Target, an AA1-like domain-containing protein from Xylariales: MRNSQAILKSLLLAATIAGTATALPANQTGIDEPEINAGWTFEAFSDGSCRINIHNAVGNINQPCTALPEQAFSYRFTSTTDPATGASFALNLFSSEGCQNRILTDDGKNGNCNTVLYESYNVVVS

Starting design, an 87-residue minibinder: GPTPEQIAEIERLVEIAEELIKQARRGVKRQRGADRARQRERLRKYEDAFDLVLAKFQNGEFTAAQLIQRLQQLVEALRRLIRAQAA

Predicted complex (target, then binder):
């Protein structure tokens, strides 16, 4: 007998949990802090595959030109859009420490590891 | 797919990067002590970058335009290393 019944039991438990979750109304009113909807996160790595982290930043406003502690080789960037204000963010990467020679812009819609050599960045409202 | 112009540019940049890597390897051997170790590690990063960006293009993660941009940055980084070796 294959593990079909174990899989079915797992699915049934998930369905039961979903039904039970609707019973928490008092703690959900307005506490859904939508402020996280207008923020960004940035991780910089010294290797090309997002393994050796050298810098982290998070924010909800622009980030001025920031040099990495060493030449970076990959990054992850995410940005959300505040539905109340329409604010969102874009990452710019530069090949010099002083944010000169922009090499790409990333809107943060895809938080995958991106492979690129860079030395500085900023984050701007877009 | 890549245009014929993009393919030609990729081939050109690959040839340049390969030659610059050879030059940088020779330059590392002329360095001493901590400088040699530091430059060897920096060059290894560039060699890894070269292999990785080509692999990402071959597996469809990069467009031809993205690969060209990454190779241009790599070529610039290699030239800076070689200039530092001459100083």
């Amino acid at each position: 007998m294959r593990n079909s019944q174990a899989i079915l039991k797992s699915l049934l438990l998930a369905a039961t949990i979903a039904g039970t979750a609707t019973a928490l109304p008092a703690n959900q009113t307005g506490i859904d802090e939508p402020e996280i909807n207008a923020g960004w996160t940035f991780e910089a790595f010294s290797d090309g595959s997002c393994r050796i982290n050298i810098h982290n930043a998070v924010g909800n406003i622009n980030q001025p030109c920031t040099a990495l502690p060493e030449q970076a080789f990959s990054y992850r960037f995410t940005s959300t859009t505040d539905p109340a204000t329409g604010a969102s963010f874009a990452l710019n990467l530069f090949s010099s420490e002083g944010c000169q020679n922009r090499i790409l812009t990333d809107d943060g819609k895809n938080g995958n590891c991106n492979t690129v050599l860079y030395e500085s960045y900023n984050v701007v409202v877009s | 797919g890549p245009t014929p112009e993009q393919i030609a540019e990729i081939e050109r940049l690959v040839e340049i990067a390969e030659e610059l890597i050879k030059q940088a390897r020779r330059g590392v051997k002329r360095q001493r002590g901590a400088d040699r170790a530091r430059q060897r590690e920096r060059l290894r990063k560039y060699e890894d970058a070269f292999d990785l960006v080509l692999a990402k293009f071959q597996n469809g993660e990069f467009t031809a335009a993205q690969l060209i941009q990454r190779l241009q940055q790599l070529v610039e980084a290699l030239r800076r290393l070689i200039r530092a070796q001459a100083a």

The site combines the target's strand residues Phe73, Ile103, Thr115, Val116 and Glu119 with loop residues including Gly48, Glu70, Gln71 and Leu117. The binder faces it with helices 2 and 3. All structures and outcomes here are computed predictions, untested by experiment.

Each round makes one change to the working design, the best binder so far.

## Round 1: position 46

Does p.Tyr46Leu enhance affinity over the starting design?

Prediction: No, affinity is greatly diminished. On helix 2, the binder's Tyr46 hydrogen-bonds to target Gln71 and rests against Gln71 and Leu117. Leucine has neither ring nor hydroxyl, and the variant cannot be placed reliably on the target. Tyrosine stays.

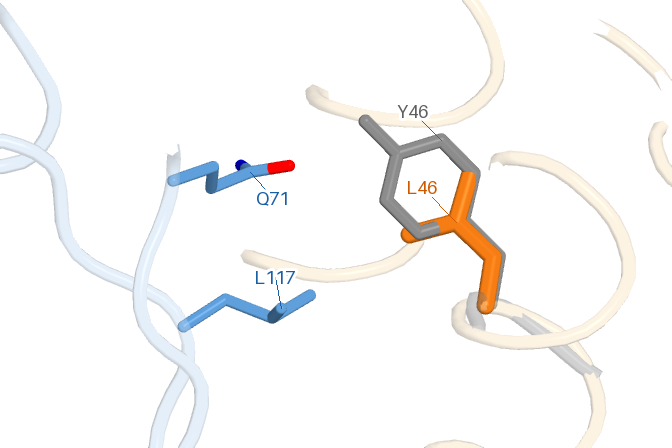
Binder change p.Tyr46Leu is overlaid on the earlier pose, with the old side chain gray, the new one orange, and target Gln71 and Leu117 blue. Throughout, dashed lines are the polar contacts of just the one model drawn; the text goes by what most predictions agree on, which may be fewer bonds.

## Round 2: position 73

What is p.Gln73Leu likely to do to binding?

Prediction: Enhance it greatly. Both side chains reach from helix 3 to target Ile103, though the binder shifts. Leucine probably suits this hydrophobic neighbour better than a polar amide does. Leu73 joins the working design.

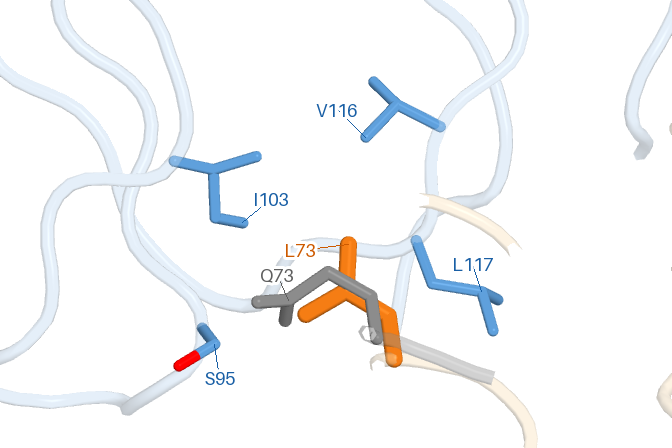
Binder change p.Gln73Leu, with target Ser95, Ile103, Val116 and Leu117.

## Round 3: position 80

Could p.Arg80Tyr boost binding?

Prediction: No, it likely reduces binding sharply. The binder's Arg80, on helix 3, forms a salt bridge with target Glu119. With a bulky, neutral tyrosine there, no dependable binding arrangement emerges, leaving the cause uncertain. Arginine stays.

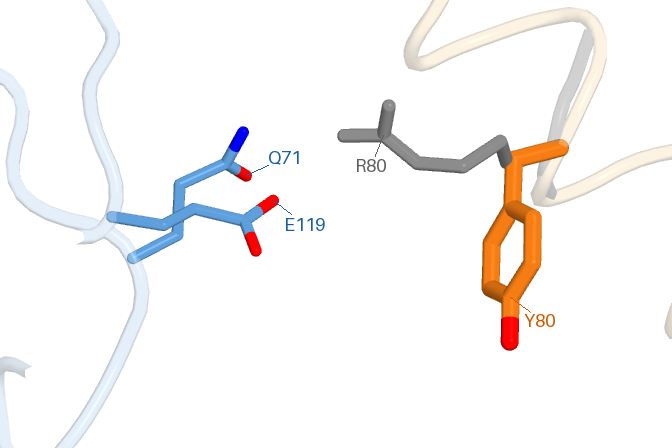
Binder change p.Arg80Tyr on the earlier pose, with target Gln71 and Glu119.

## Round 4: position 45

Suppose p.Lys45Ile were present: would the design bind better or more poorly?

Prediction: More poorly. The binder's Lys45, on helix 2, forms a salt bridge with target Glu70 and leans on Phe73. Isoleucine holds no steady contact, plausibly for lack of reach and charge. Lysine is kept.

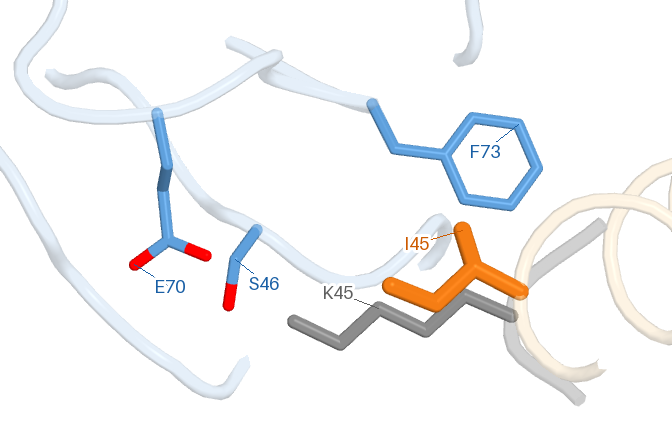
Binder change p.Lys45Ile, with target Ser46, Glu70 and Phe73.

## Round 5: position 70

Is p.Arg70Leu affinity-enhancing, affinity-reducing or neutral?

Prediction: Strongly affinity-reducing. From helix 3, the binder's Arg70 hydrogen-bonds to the target's Thr115 backbone and lies against Val116. Leucine touches Thr115, but its side chain cannot donate that bond. The binder moves, and its Leu52 and Lys56 lose their Thr115 contacts too. Arginine remains.

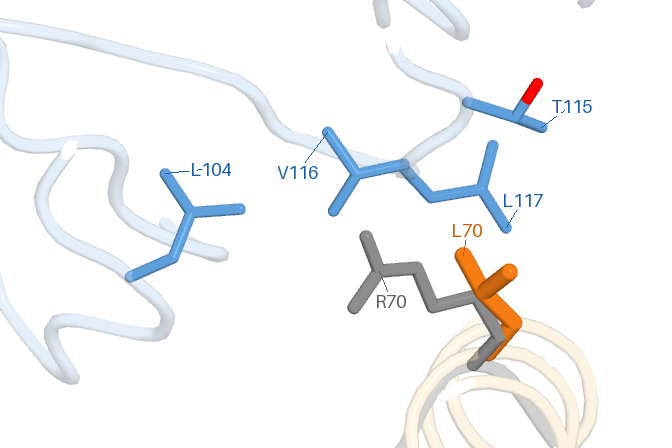
Binder change p.Arg70Leu, with target Leu104, Thr115, Val116 and Leu117.

## Round 6: position 46

Is p.Tyr46Phe a worry for binding, or not?

Prediction: It is; binding worsens. In the working design, Tyr46 hydrogen-bonds to target Gln71 and meets Phe73. Phenylalanine settles against target Gln71 and Leu117 in a shifted pose, without the bond. Only the hydroxyl is removed, which suggests that it contributes. Tyrosine stays.

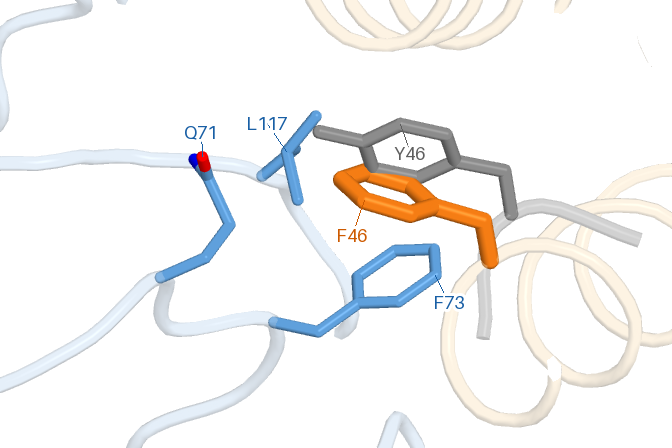
Binder change p.Tyr46Phe, with target Gln71, Phe73 and Leu117.

## Round 7: position 70

Does p.Arg70Tyr show enhanced affinity over the working design?

Prediction: No, diminished. Tyrosine covers target Thr115, Val116 and Leu117 but loses arginine's bond to the backbone. As the binder shifts, its Lys45 gains a hydrogen bond to target Ser46, while its Leu52, Lys56 and Leu74 lose contacts. Broader packing apparently cannot make up the difference, so arginine stays.

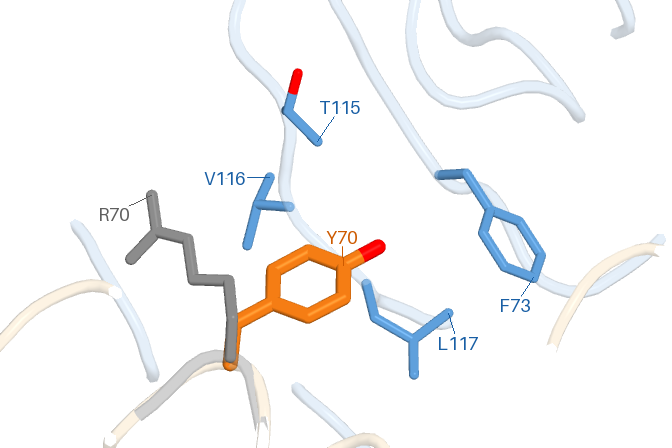
Binder change p.Arg70Tyr, with the old binder laid onto the new pose beside target Phe73, Thr115, Val116 and Leu117.

## Round 8: position 62

What is the likely effect of p.Phe62Ile?

Prediction: Much weaker binding. Phe62 sits in a binder loop and presses against target Thr115. The isoleucine variant has no reliable placement; perhaps a smaller, branched side chain cannot fill the ring's space or support the loop. Phenylalanine is retained.

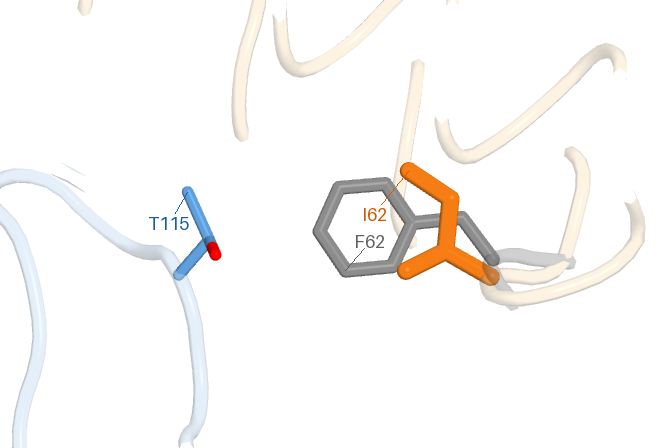
Binder change p.Phe62Ile on the earlier pose, with target Thr115.

## Round 9: position 52

Could p.Leu52Ala strengthen the binder's hold?

Prediction: No, it likely weakens it. The binder's Leu52, on helix 2, fits against target Gly48 and Thr115. Alanine, probably too short, only grazes these and Ser49. The shifted binder gains packing through Tyr46 and Val53, but its Lys56 loses a hydrogen bond to target Thr115, and its Leu74 leaves target Leu117. Leucine stays.

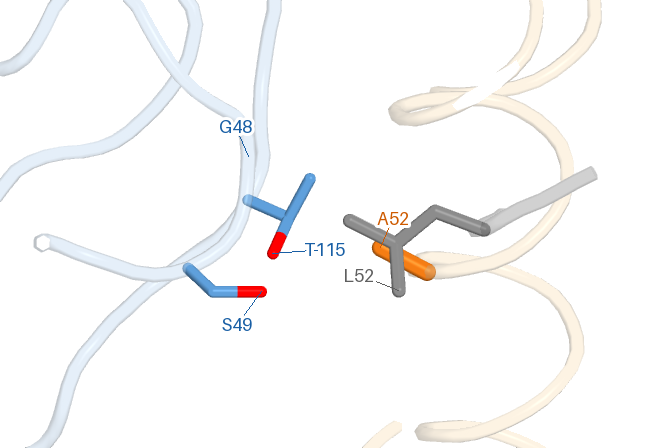
Binder change p.Leu52Ala, with target Gly48, Ser49 and Thr115.

## Round 10: position 46

With p.Tyr46His present, would this be a poorer binder or a better one?

Prediction: A far poorer one. Histidine is aromatic and can hydrogen-bond, yet the variant finds no convincing pose. Its smaller ring may be unable to reproduce tyrosine's contacts with target Gln71 and Phe73. The change is dropped.

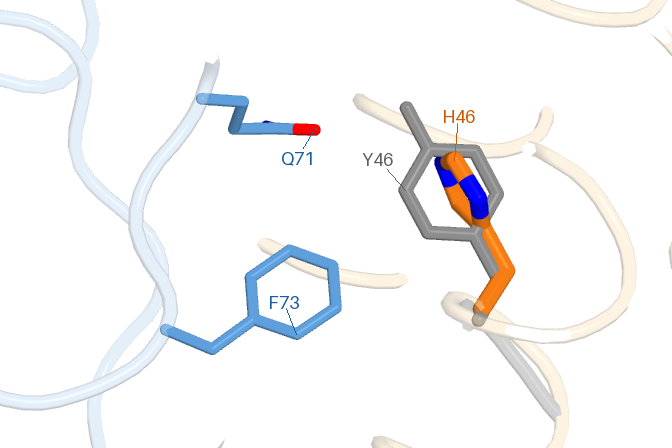
Binder change p.Tyr46His on the earlier pose, with target Gln71 and Phe73.

## Round 11: position 77

How would you categorise p.Ala77Ser: enhancing, reducing or neutral?

Prediction: Strongly affinity-enhancing. The binder's Ala77, on helix 3, only brushes target Gln71. Serine hydrogen-bonds to it, and the pose adjusts. The likely benefit is a polar partner for the amide with little added bulk. Ser77 is carried forward.

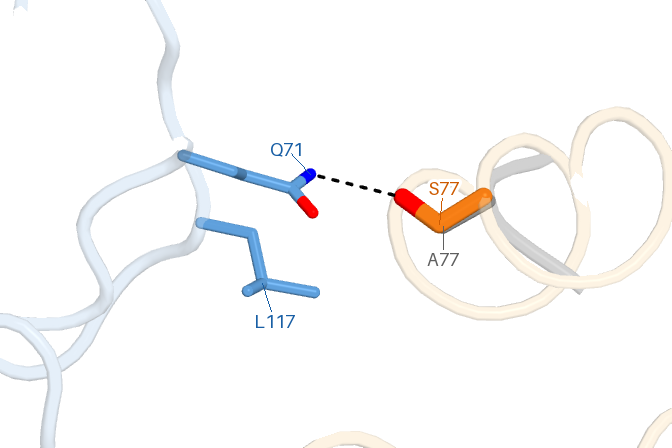
Binder change p.Ala77Ser, with target Gln71 and Leu117.

## Round 12: position 46

Should p.Tyr46Gln concern us, or not?

Prediction: It should; binding worsens. Glutamine keeps the hydrogen bond to target Gln71, and the binder's Arg42 and Lys45 gain contacts, including a salt bridge from Arg42 to target Glu119. The contacts therefore do not explain the decline. Tyrosine remains.

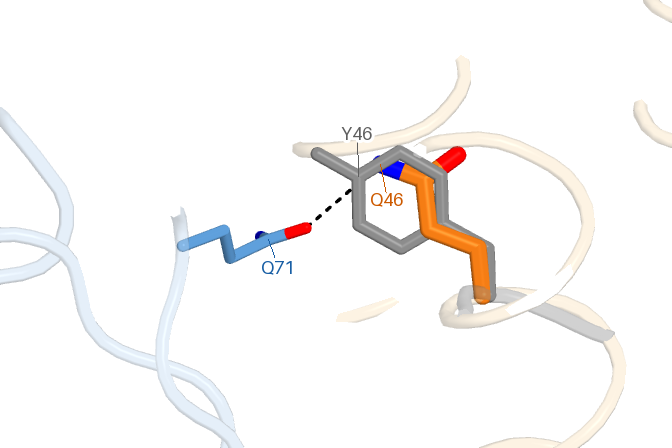
Binder change p.Tyr46Gln, with the old binder laid onto the new pose beside target Gln71.

## Round 13: position 49

Does p.Ala49Phe enhance affinity over the working design?

Prediction: Yes, it does. On helix 2, the binder's Ala49 touches only target Phe73, whereas phenylalanine also reaches Thr115, Val116 and Leu117. In the shifted pose, binder Lys45 and Tyr46 meet target Phe73 while Leu52 leaves it, and binder Leu73 reaches target Leu117. Fuller coverage of this largely hydrophobic patch probably explains the gain. Phe49 is adopted.

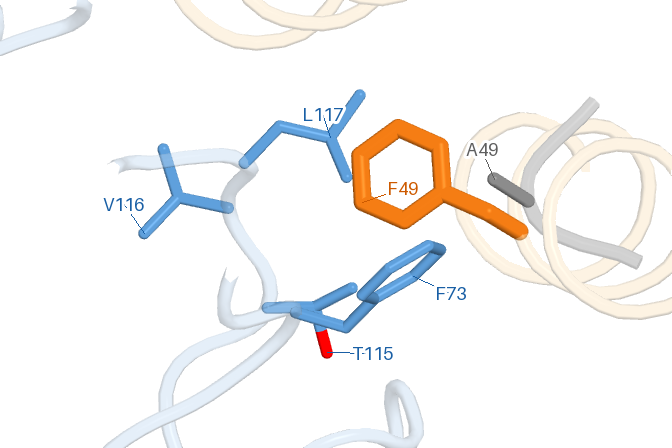
Binder change p.Ala49Phe, with target Phe73, Thr115, Val116 and Leu117.

## Round 14: position 80

What is p.Arg80Lys likely to do to binding?

Prediction: Likely nothing. Lysine keeps the positive charge but scarcely reaches target Glu119, suggesting that arginine's salt bridge adds little here. The working design is unchanged.

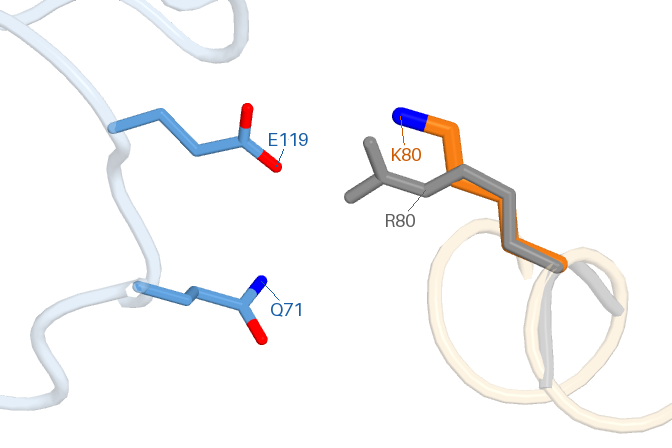
Binder change p.Arg80Lys, with target Gln71 and Glu119.

## Round 15: position 46

Could p.Tyr46Trp boost binding?

Prediction: No, it likely reduces binding greatly. Tryptophan trades tyrosine's contacts with target Gln71 and Phe73 for packing against Leu117. The displaced binder gains polar contacts through Arg42 and Lys45, but loses other contacts with target Phe73, Thr115 and Val116. The larger ring probably fits poorly, and tyrosine stays.

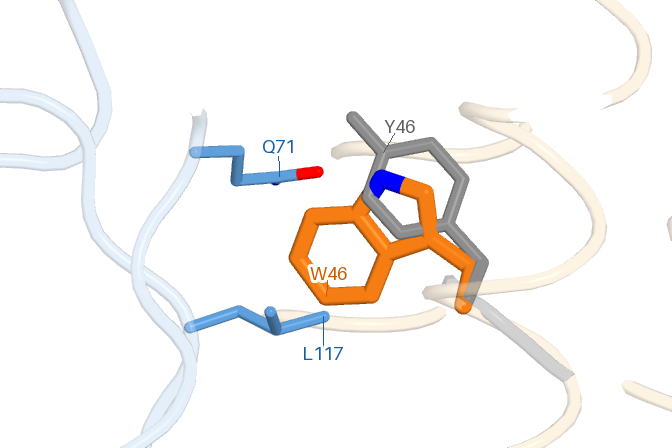
Binder change p.Tyr46Trp, with the old binder laid onto the new pose beside target Gln71 and Leu117.

## Round 16: position 45

Suppose the design carried p.Lys45Arg: would it bind better or worse?

Prediction: About as well as before. The binder's Lys45 now simply rests on target Phe73. Arginine keeps that contact in a shifted pose and adds a salt bridge to target Glu70, without evident benefit. Lysine is kept.

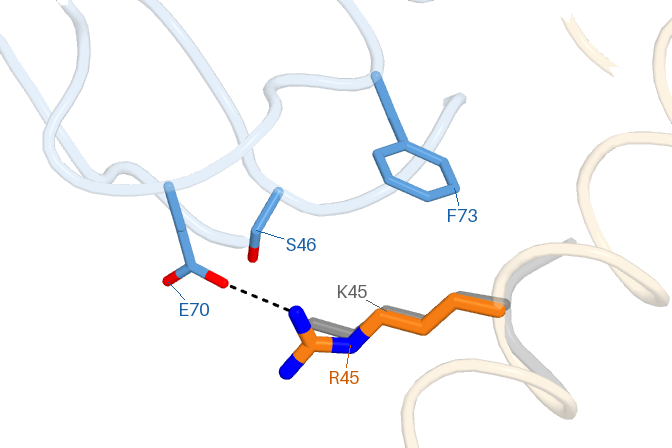
Binder change p.Lys45Arg, with target Ser46, Glu70 and Phe73.

## Round 17: position 80

Does p.Arg80Glu count as enhancing, reducing or neutral?

Prediction: Affinity-neutral. The salt bridge gives way to a negative charge near target Glu119. Repulsion would be expected, so the contacts do not account for this tolerance, though water may screen the charges. Arginine stays.

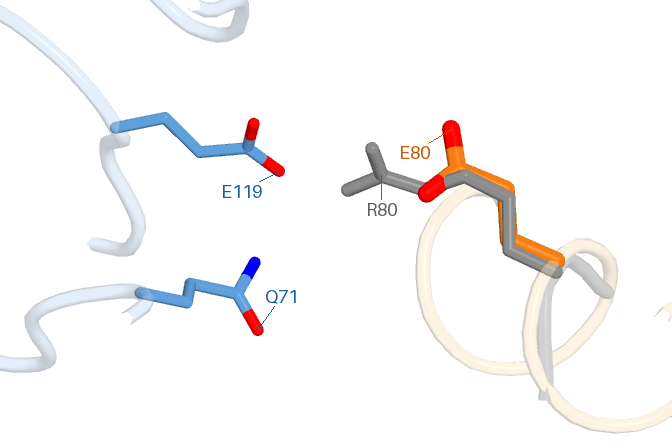
Binder change p.Arg80Glu, with target Gln71 and Glu119.

## Round 18: position 56

Is p.Lys56Tyr cause for concern, or not?

Prediction: No, it seems to leave binding alone. The binder's Lys56, on helix 2, both touches and hydrogen-bonds to target Thr115. Tyrosine keeps only the packing, and binder Leu52 slips off Thr115 as the pose shifts. The broad ring may offset these losses. Lysine remains.

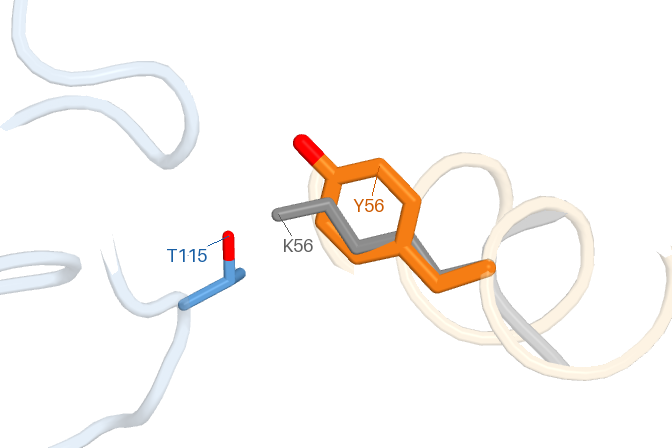
Binder change p.Lys56Tyr, with the old binder laid onto the new pose beside target Thr115.

## What the target favors

The best design carries p.Ala49Phe/p.Gln73Leu/p.Ala77Ser and is predicted to bind far better than the start.

Its sequence: GPTPEQIAEIERLVEIAEELIKQARRGVKRQRGADRARQRERLRKYEDFFDLVLAKFQNGEFTAAQLIQRLQLLVESLRRLIRAQAA

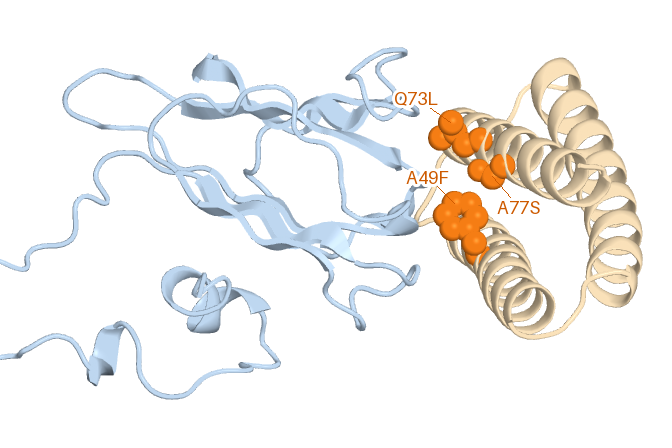
The final complex shows the target in pale blue and the binder in pale orange, with side chains that differ from the start as orange spheres.

The predictions favor hydrophobic cover over the target's Phe73, Ile103 and Thr115 to Leu117, supplied by phenylalanines at binder positions 49 and 62 and leucines at 52 and 73. They also favor well-placed hydrogen bonds: binder Tyr46 and Ser77 to target Gln71, and binder Arg70 to the target's Thr115 backbone.

Salt bridges appear less important. Binder position 45 accepts either long, positive side chain, and position 80 tolerates lysine or glutamate, although tyrosine fares very poorly there in an earlier working design. Position 56 takes lysine or tyrosine.

The predictions argue against replacing the binder's Tyr46, even with another aromatic, trading Arg70 for packing alone, shrinking Leu52 to alanine, or putting isoleucine at 45 or 62.